The binder covers a mixed surface on an IPExxxVDY family protein from Flavobacteriia: a helical face bearing serines, phenylalanines and a lysine, next to a patch of aromatic side chains and prolines. It is a 64-residue minibinder that lays two helices across this site. All structures and binding effects here are model predictions, and experiments might show something different.

Target sequence: MCHFKIINRTSNGFLLFCPKRNLYNVSFNNLTFNFDPSEMFSFISFLDKIDTNYWEKEYENSIYEKKIPIPTLQSNFIILLNRNELNELRILLDFKTLKQLLKSGEINYKIIYN

Starting binder: DLRALFQALQELHDKVASTQYRLYEAYEETGDEGLEEAIEKFDKIEKTIMRIMQKLMKMMFDEF

Structure prediction before any mutation:
Amino acid sequence: MCHFKIINRTSNGFLLFCPKRNLYNVSFNNLTFNFDPSEMFSFISFLDKIDTNYWEKEYENSIYEKKIPIPTLQSNFIILLNRNELNELRILLDFKTLKQLLKSGEINYKIIYN
Amino acid sequence: DLRALFQALQELHDKVASTQYRLYEAYEETGDEGLEEAIEKFDKIEKTIMRIMQKLMKMMFDEF
Repeated sequence: MCHFKIINRTSNGFLLFCPKRNLYNVSFNNLTFNFDPSEMFSFISFLDKIDTNYWEKEYENSIYEKKIPIPTLQSNFIILLNRNELNELRILLDFKTLKQLLKSGEINYKIIYN
Repeated sequence: DLRALFQALQELHDKVASTQYRLYEAYEETGDEGLEEAIEKFDKIEKTIMRIMQKLMKMMFDEF
């Protein structure tokens, strides 16, 4: 049985950790993801490098109000977020100063820093 | 096809990022400047992959 600990919380999401399984659970709106630490790092790094301005400009006249595509492992399934949702998700996953380190190109050793 | 290429790039991105995580762990243990330099090079590789994936996503999404 996984006894999740709450790591972080936002208006529309929460981040849980199960020490027994070394597993993160990310809940955001109607989406739930399970990540090991390596997958979590990969996801955070991907989100940090999304060029929001590019997507908003390219699809400013699109019928879709949410313009930022987040790919999934299913080739026929893409999650759409708006800027506010992506920013909130980045904040939810930045429970240490990870976002600042990724922007500077530095490594993520502060995630494990006390 | 574009979908297959995109999926391969997703897998490559995930592998590059996971390797960078392991390099980070090794750098934490040793403080070796060679590992720090490798981490920075992997960040540049990831950025390149992201630019290619962005281009492919636009091409695939423009079919709507």

Each variant is made from, and compared with, the best design so far, called the incumbent. Mutations are always in the binder.

With D14N/Q20E, computed binding goes up, and the pair is carried forward. In helix 1, N14 still hydrogen-bonds to target S42, now through backbone, while E20 rests against target F41, which Q20 only grazed. Binder E28 also gains a salt bridge to target K103. The two mutations' contributions cannot be separated.

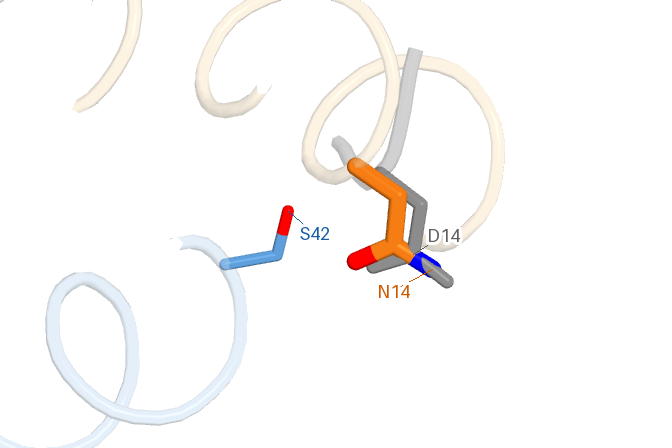
D14N beside target S42, with the old side chain gray, the new one orange and the target's residues blue. Dashes in these pictures mark polar contacts in a single prediction; the discussion ignores those that don't recur across predictions.

K58R lowers computed binding. This helix 2 position keeps its contact with target W55 and its salt bridge to E58, but loses Y59. The binder shifts, reaching target Y109 and giving up the bridge to K103, so the bulkier arginine may fit less well despite its matching charge.

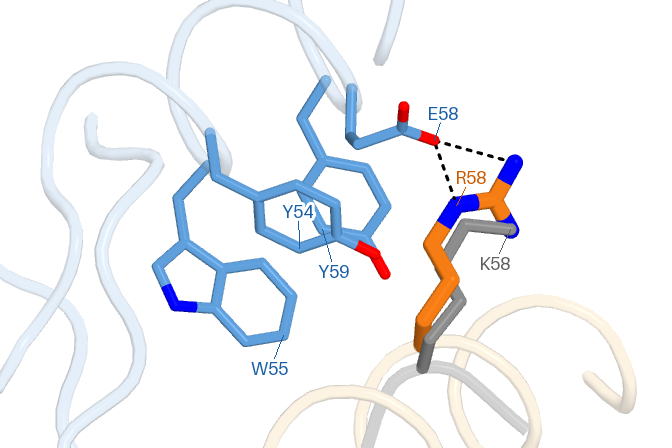
K58R with target Y54, W55, E58 and Y59.

Computed binding goes down with Y21H/D62Q. Binder Y21 lies against target P37, F41 and F95, whereas the smaller histidine reaches only F41. Position 62 just brushes target Y59 either way, although neighboring binder F61 loses target Y59 and Y64. Reduced aromatic packing at either end could be responsible.

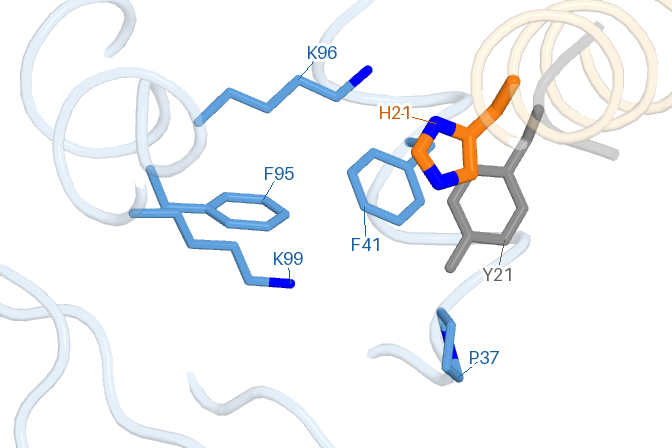
Y21H with target P37, F41, F95, K96 and K99.

E46Q takes computed binding down. The helix 2 glutamate hydrogen-bonds to target S45 and forms a salt bridge with K49. Neutral glutamine still touches K49 but makes neither bond, apparently offering nothing in exchange.

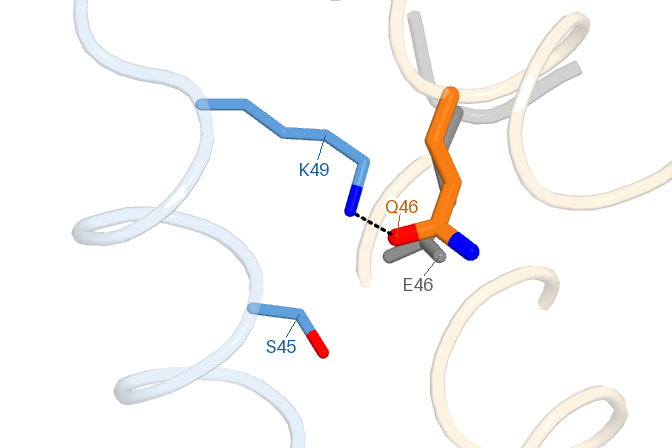
E46Q beside target S45 and K49.

For M53S, computed binding falls. The methionine in helix 2 leans on target F46, while serine finds no steady partner, probably because it is too short and polar to cover the ring. Binder N14 also loses its hydrogen bond.

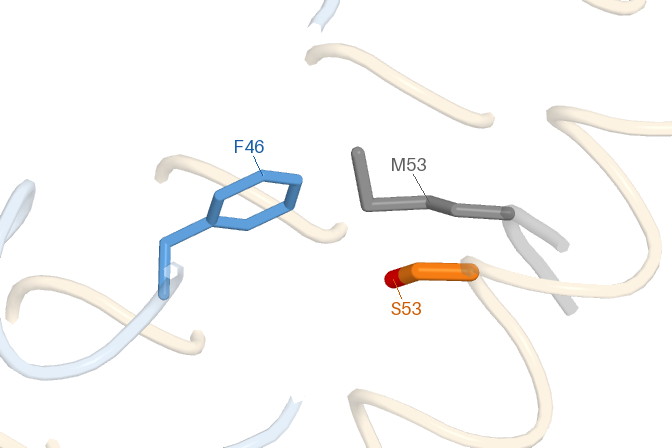
M53S beside target F46.

R3T/H13R/K58P sends computed binding down. Position 3 stays at the fringe of target S75, and R13 keeps target F46 while adding hydrogen bonds to S42. P58 loses target Y59 and the salt bridge to E58, and the binder shifts. Proline may also distort helix 2, though its effect is not isolated.

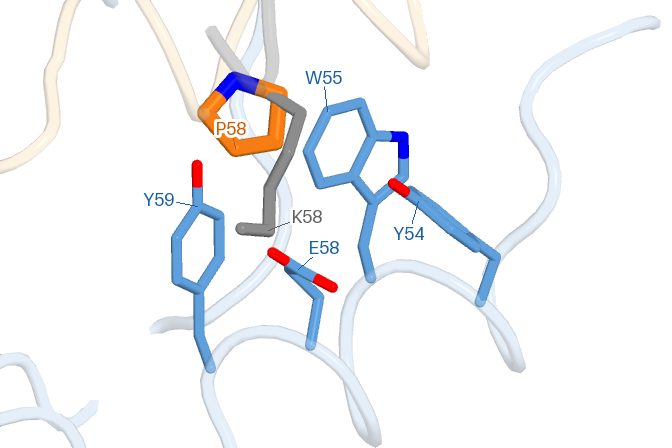
K58P with target Y54, W55, E58 and Y59.

Computed binding drops with Q54D. Binder Q54, in helix 2, spans target Y54 and W55, but aspartate touches only W55. A shorter, charged side chain seems a poorer match for these rings.

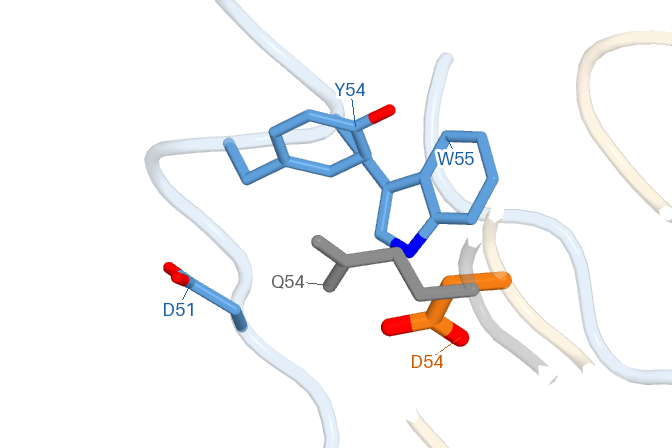
Q54D with target D51, Y54 and W55.

With K58L, computed binding goes down sharply. The lysine lies along target W55 and Y59 and pairs with E58, a charge interaction leucine cannot supply. The variant cannot be placed reliably on the target, so its contacts are unknown.

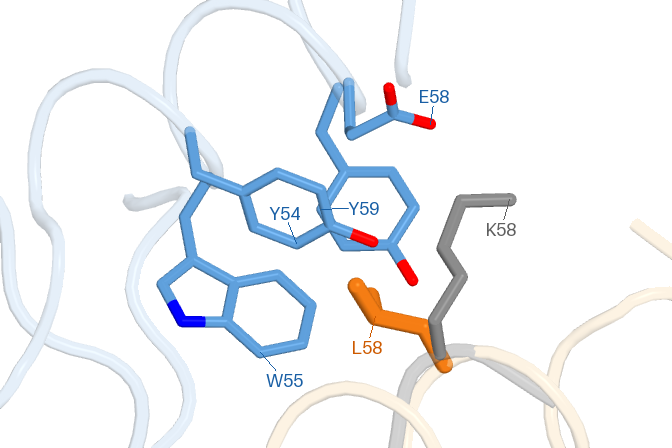
K58L laid onto the earlier design's pose, with target Y54, W55, E58 and Y59.

H13L/S18T/Q54I brings a large fall in computed binding. In the incumbent, H13 meets target F46, S18 skims target S38 and S42, and Q54 lies on target Y54 and W55. No dependable arrangement emerges for the variant, leaving the cause unresolved.

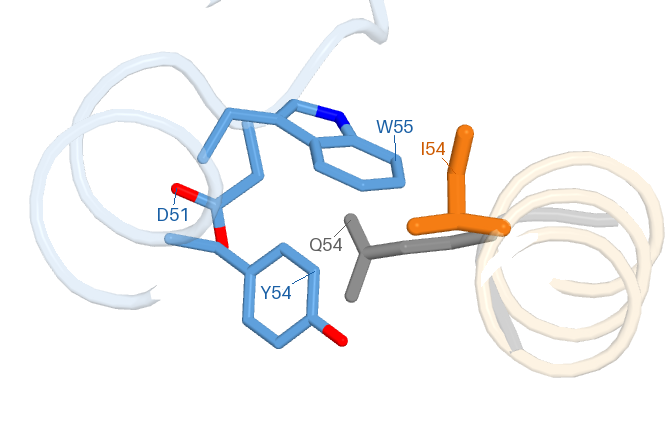
Q54I laid onto the earlier design's pose, with target D51, Y54 and W55.

F6Y reduces computed binding. Either ring, early in helix 1, sits against target P71, so the contacts do not explain the cost of the added hydroxyl.

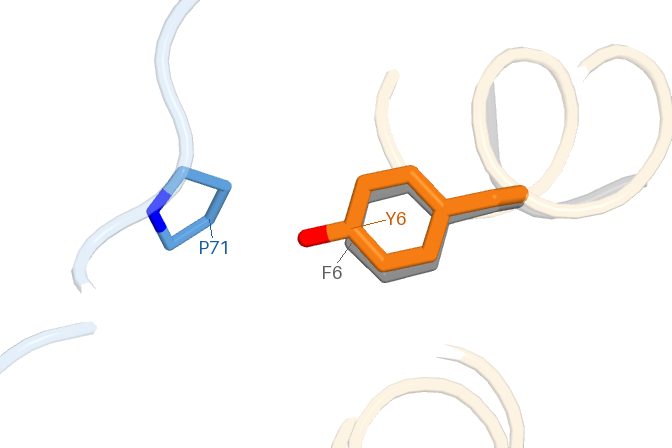
F6Y beside target P71.

R3M/N14E/S18D leaves computed binding about level, and the incumbent stays. M3 makes fuller contact with target S75, E14 touches target S42 without the former hydrogen bond, and D18 gains one to target S38. Gains and losses along helix 1 may cancel.

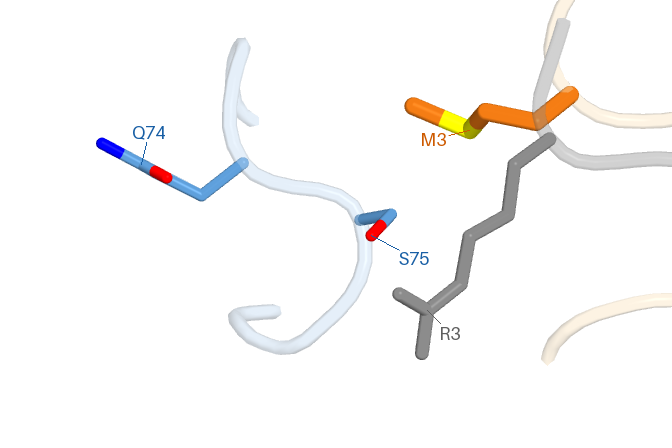
R3M with target Q74 and S75.

Computed binding goes up with K47D, which joins D14N/Q20E in the incumbent. Binder K47, in helix 2, lay against target K49, placing like charges together. Aspartate forms a salt bridge there instead, which seems to outweigh the bridges lost from binder E46 to target K49 and from binder E28 to target K103.

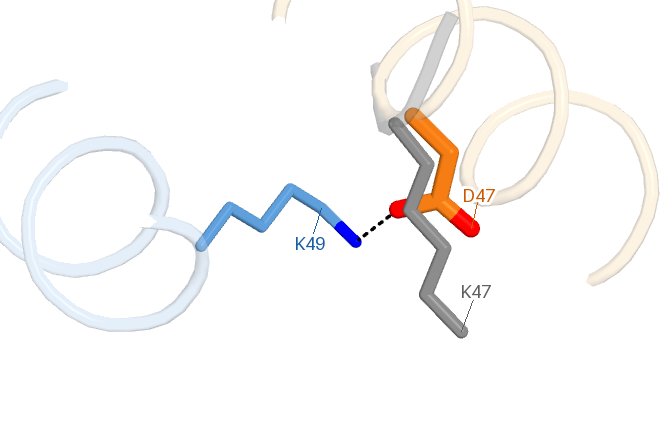
K47D beside target K49.

D47W/K58G drives computed binding far down. It removes the side chains that pair with target K49 and E58, and glycine may loosen helix 2. These are plausible causes only, as the variant has no trustworthy modelled position.

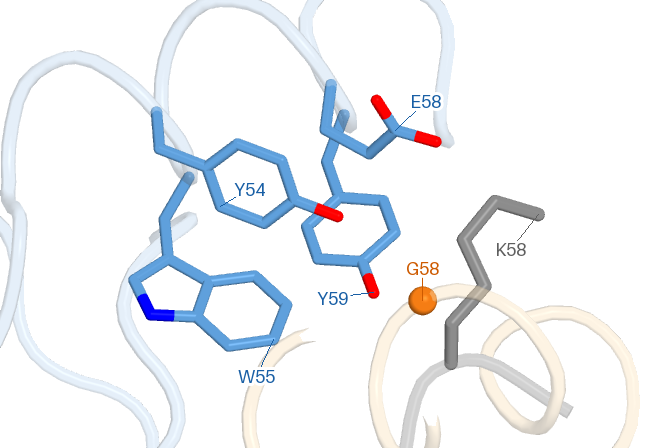
K58G with target Y54, W55, E58 and Y59.

After E20D, computed binding goes down. Aspartate keeps the charge but is one carbon shorter and loses target F41, suggesting that reach matters here. Binder A17 also leaves target S42, and binder D43 loses its salt bridge to target K49.

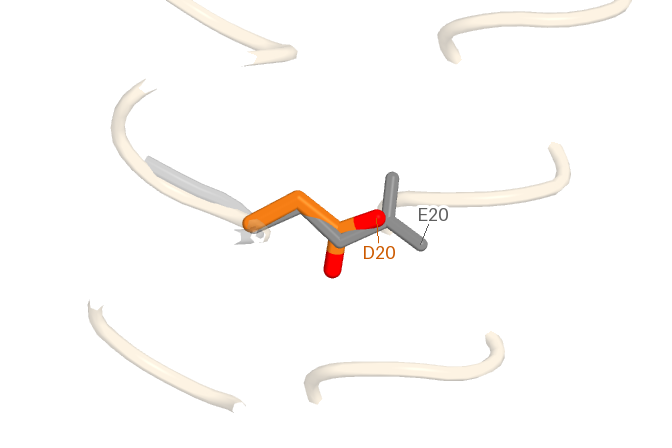
E20D, with the old binder laid onto the new pose and no target residue close enough to draw.

Q10L/Y24R lowers computed binding. Both helix 1 positions previously made only glancing contact; now L10 nestles against target F46, P71 and L73, and R24 against target F41. However, binder F61 loses target P69 and I78, and binder F64 loses target N76. Those C-terminal losses may outweigh the local gains.

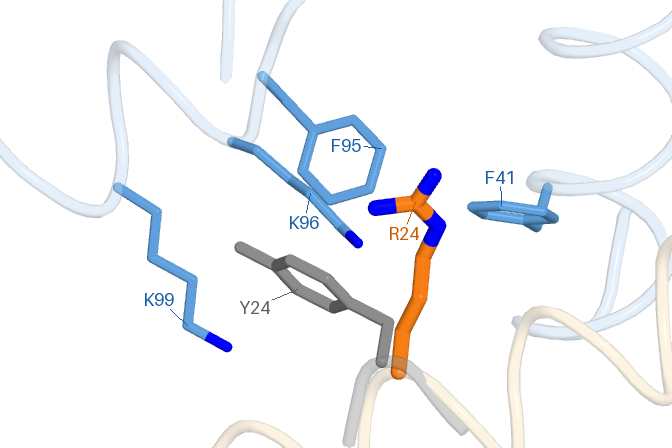
Y24R with target F41, F95, K96 and K99.

With H13F/L35I/M57L, computed binding rises, making this variant the incumbent. Where H13 met only target F46, F13 also covers S45 and K49. Position 35 has no steady target contact before or after, and L57 keeps target W55, P69 and P71 but loses F46. The broader packing of F13 is a plausible source of the gain, but it is not tested alone.

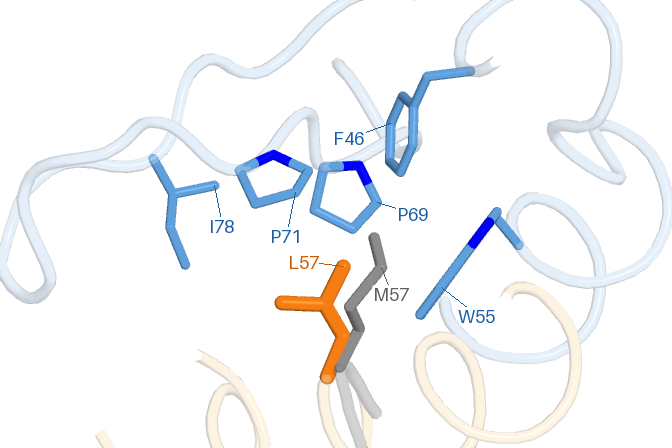
M57L with target F46, W55, P69, P71 and I78.

Computed binding falls steeply with R3D/F13D. D3 touches target S75 but lacks the arginine's hydrogen bond to its backbone. D13 abandons target S45, F46 and K49 and scarcely reaches S42. Replacing a well-packed ring with a charge is likely costly, although either mutation may contribute.

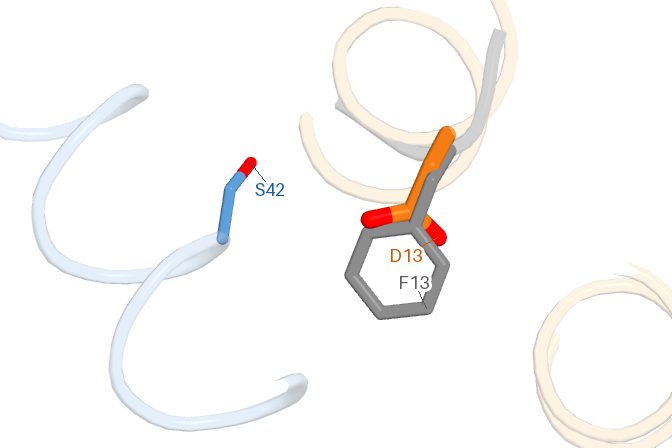
F13D near target S42, with the old binder laid onto the new pose.

E46M raises computed binding and is kept. In this incumbent, E46 touches target K49 without a salt bridge; methionine lies across both S45 and K49. Binder N14 and S18 gain hydrogen bonds to target S42 and S38, respectively, and binder Y24 reaches target K99. The contrast with E46Q may reflect context: with binder D47 now pairing with K49, position 46 can trade charge for nonpolar packing.

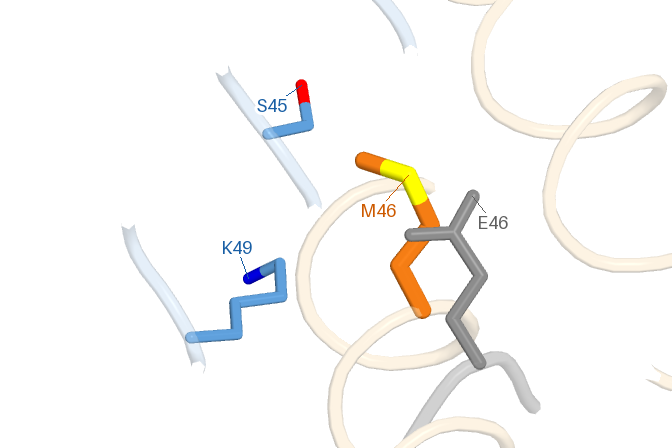
E46M beside target S45 and K49.

The best design carries H13F/D14N/Q20E/L35I/E46M/K47D/M57L. Its computed binding is far above that of the start, and its interface is predicted with confidence.

Final binder: DLRALFQALQELFNKVASTEYRLYEAYEETGDEGIEEAIEKFDKIMDTIMRIMQKLLKMMFDEF

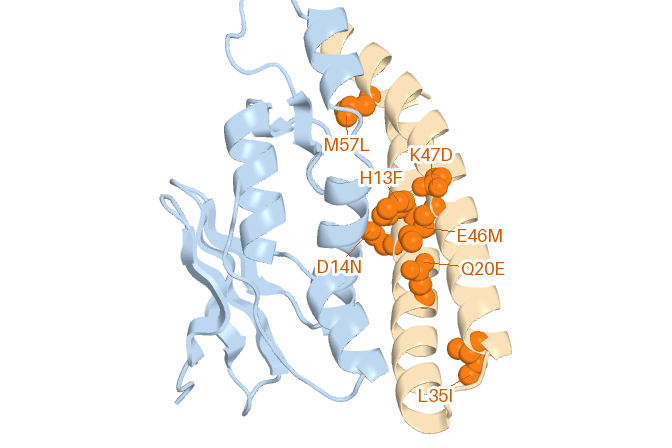
The whole final complex, with the target pale blue, the binder pale orange and side chains that differ from the start as orange spheres.

The predictions favor a binder that surrounds target K49 with acidic side chains at 43 and 47 and, once these are present, methionine at 46. Target F46 is best covered by nonpolar groups, here binder F13, M50 and M53, although the evidence for F13 comes from combined mutations. Along helix 1, the favored design has phenylalanine at 6 against target P71, small hydrogen-bonding residues at 14 and 18 facing the target's serines, and the reach of E20 and Y21 toward target F41. At the target's aromatic and proline patch, it uses binder Q54, L57 and F61 for packing, with lysine at 58 lying on target W55 and pairing with E58.

The predictions disfavor shorter side chains at binder positions 20, 53 and 54, tyrosine at 6, lysine at 47 and probably aspartate at 13. Every variant that replaces binder K58, even with arginine, has lower computed binding.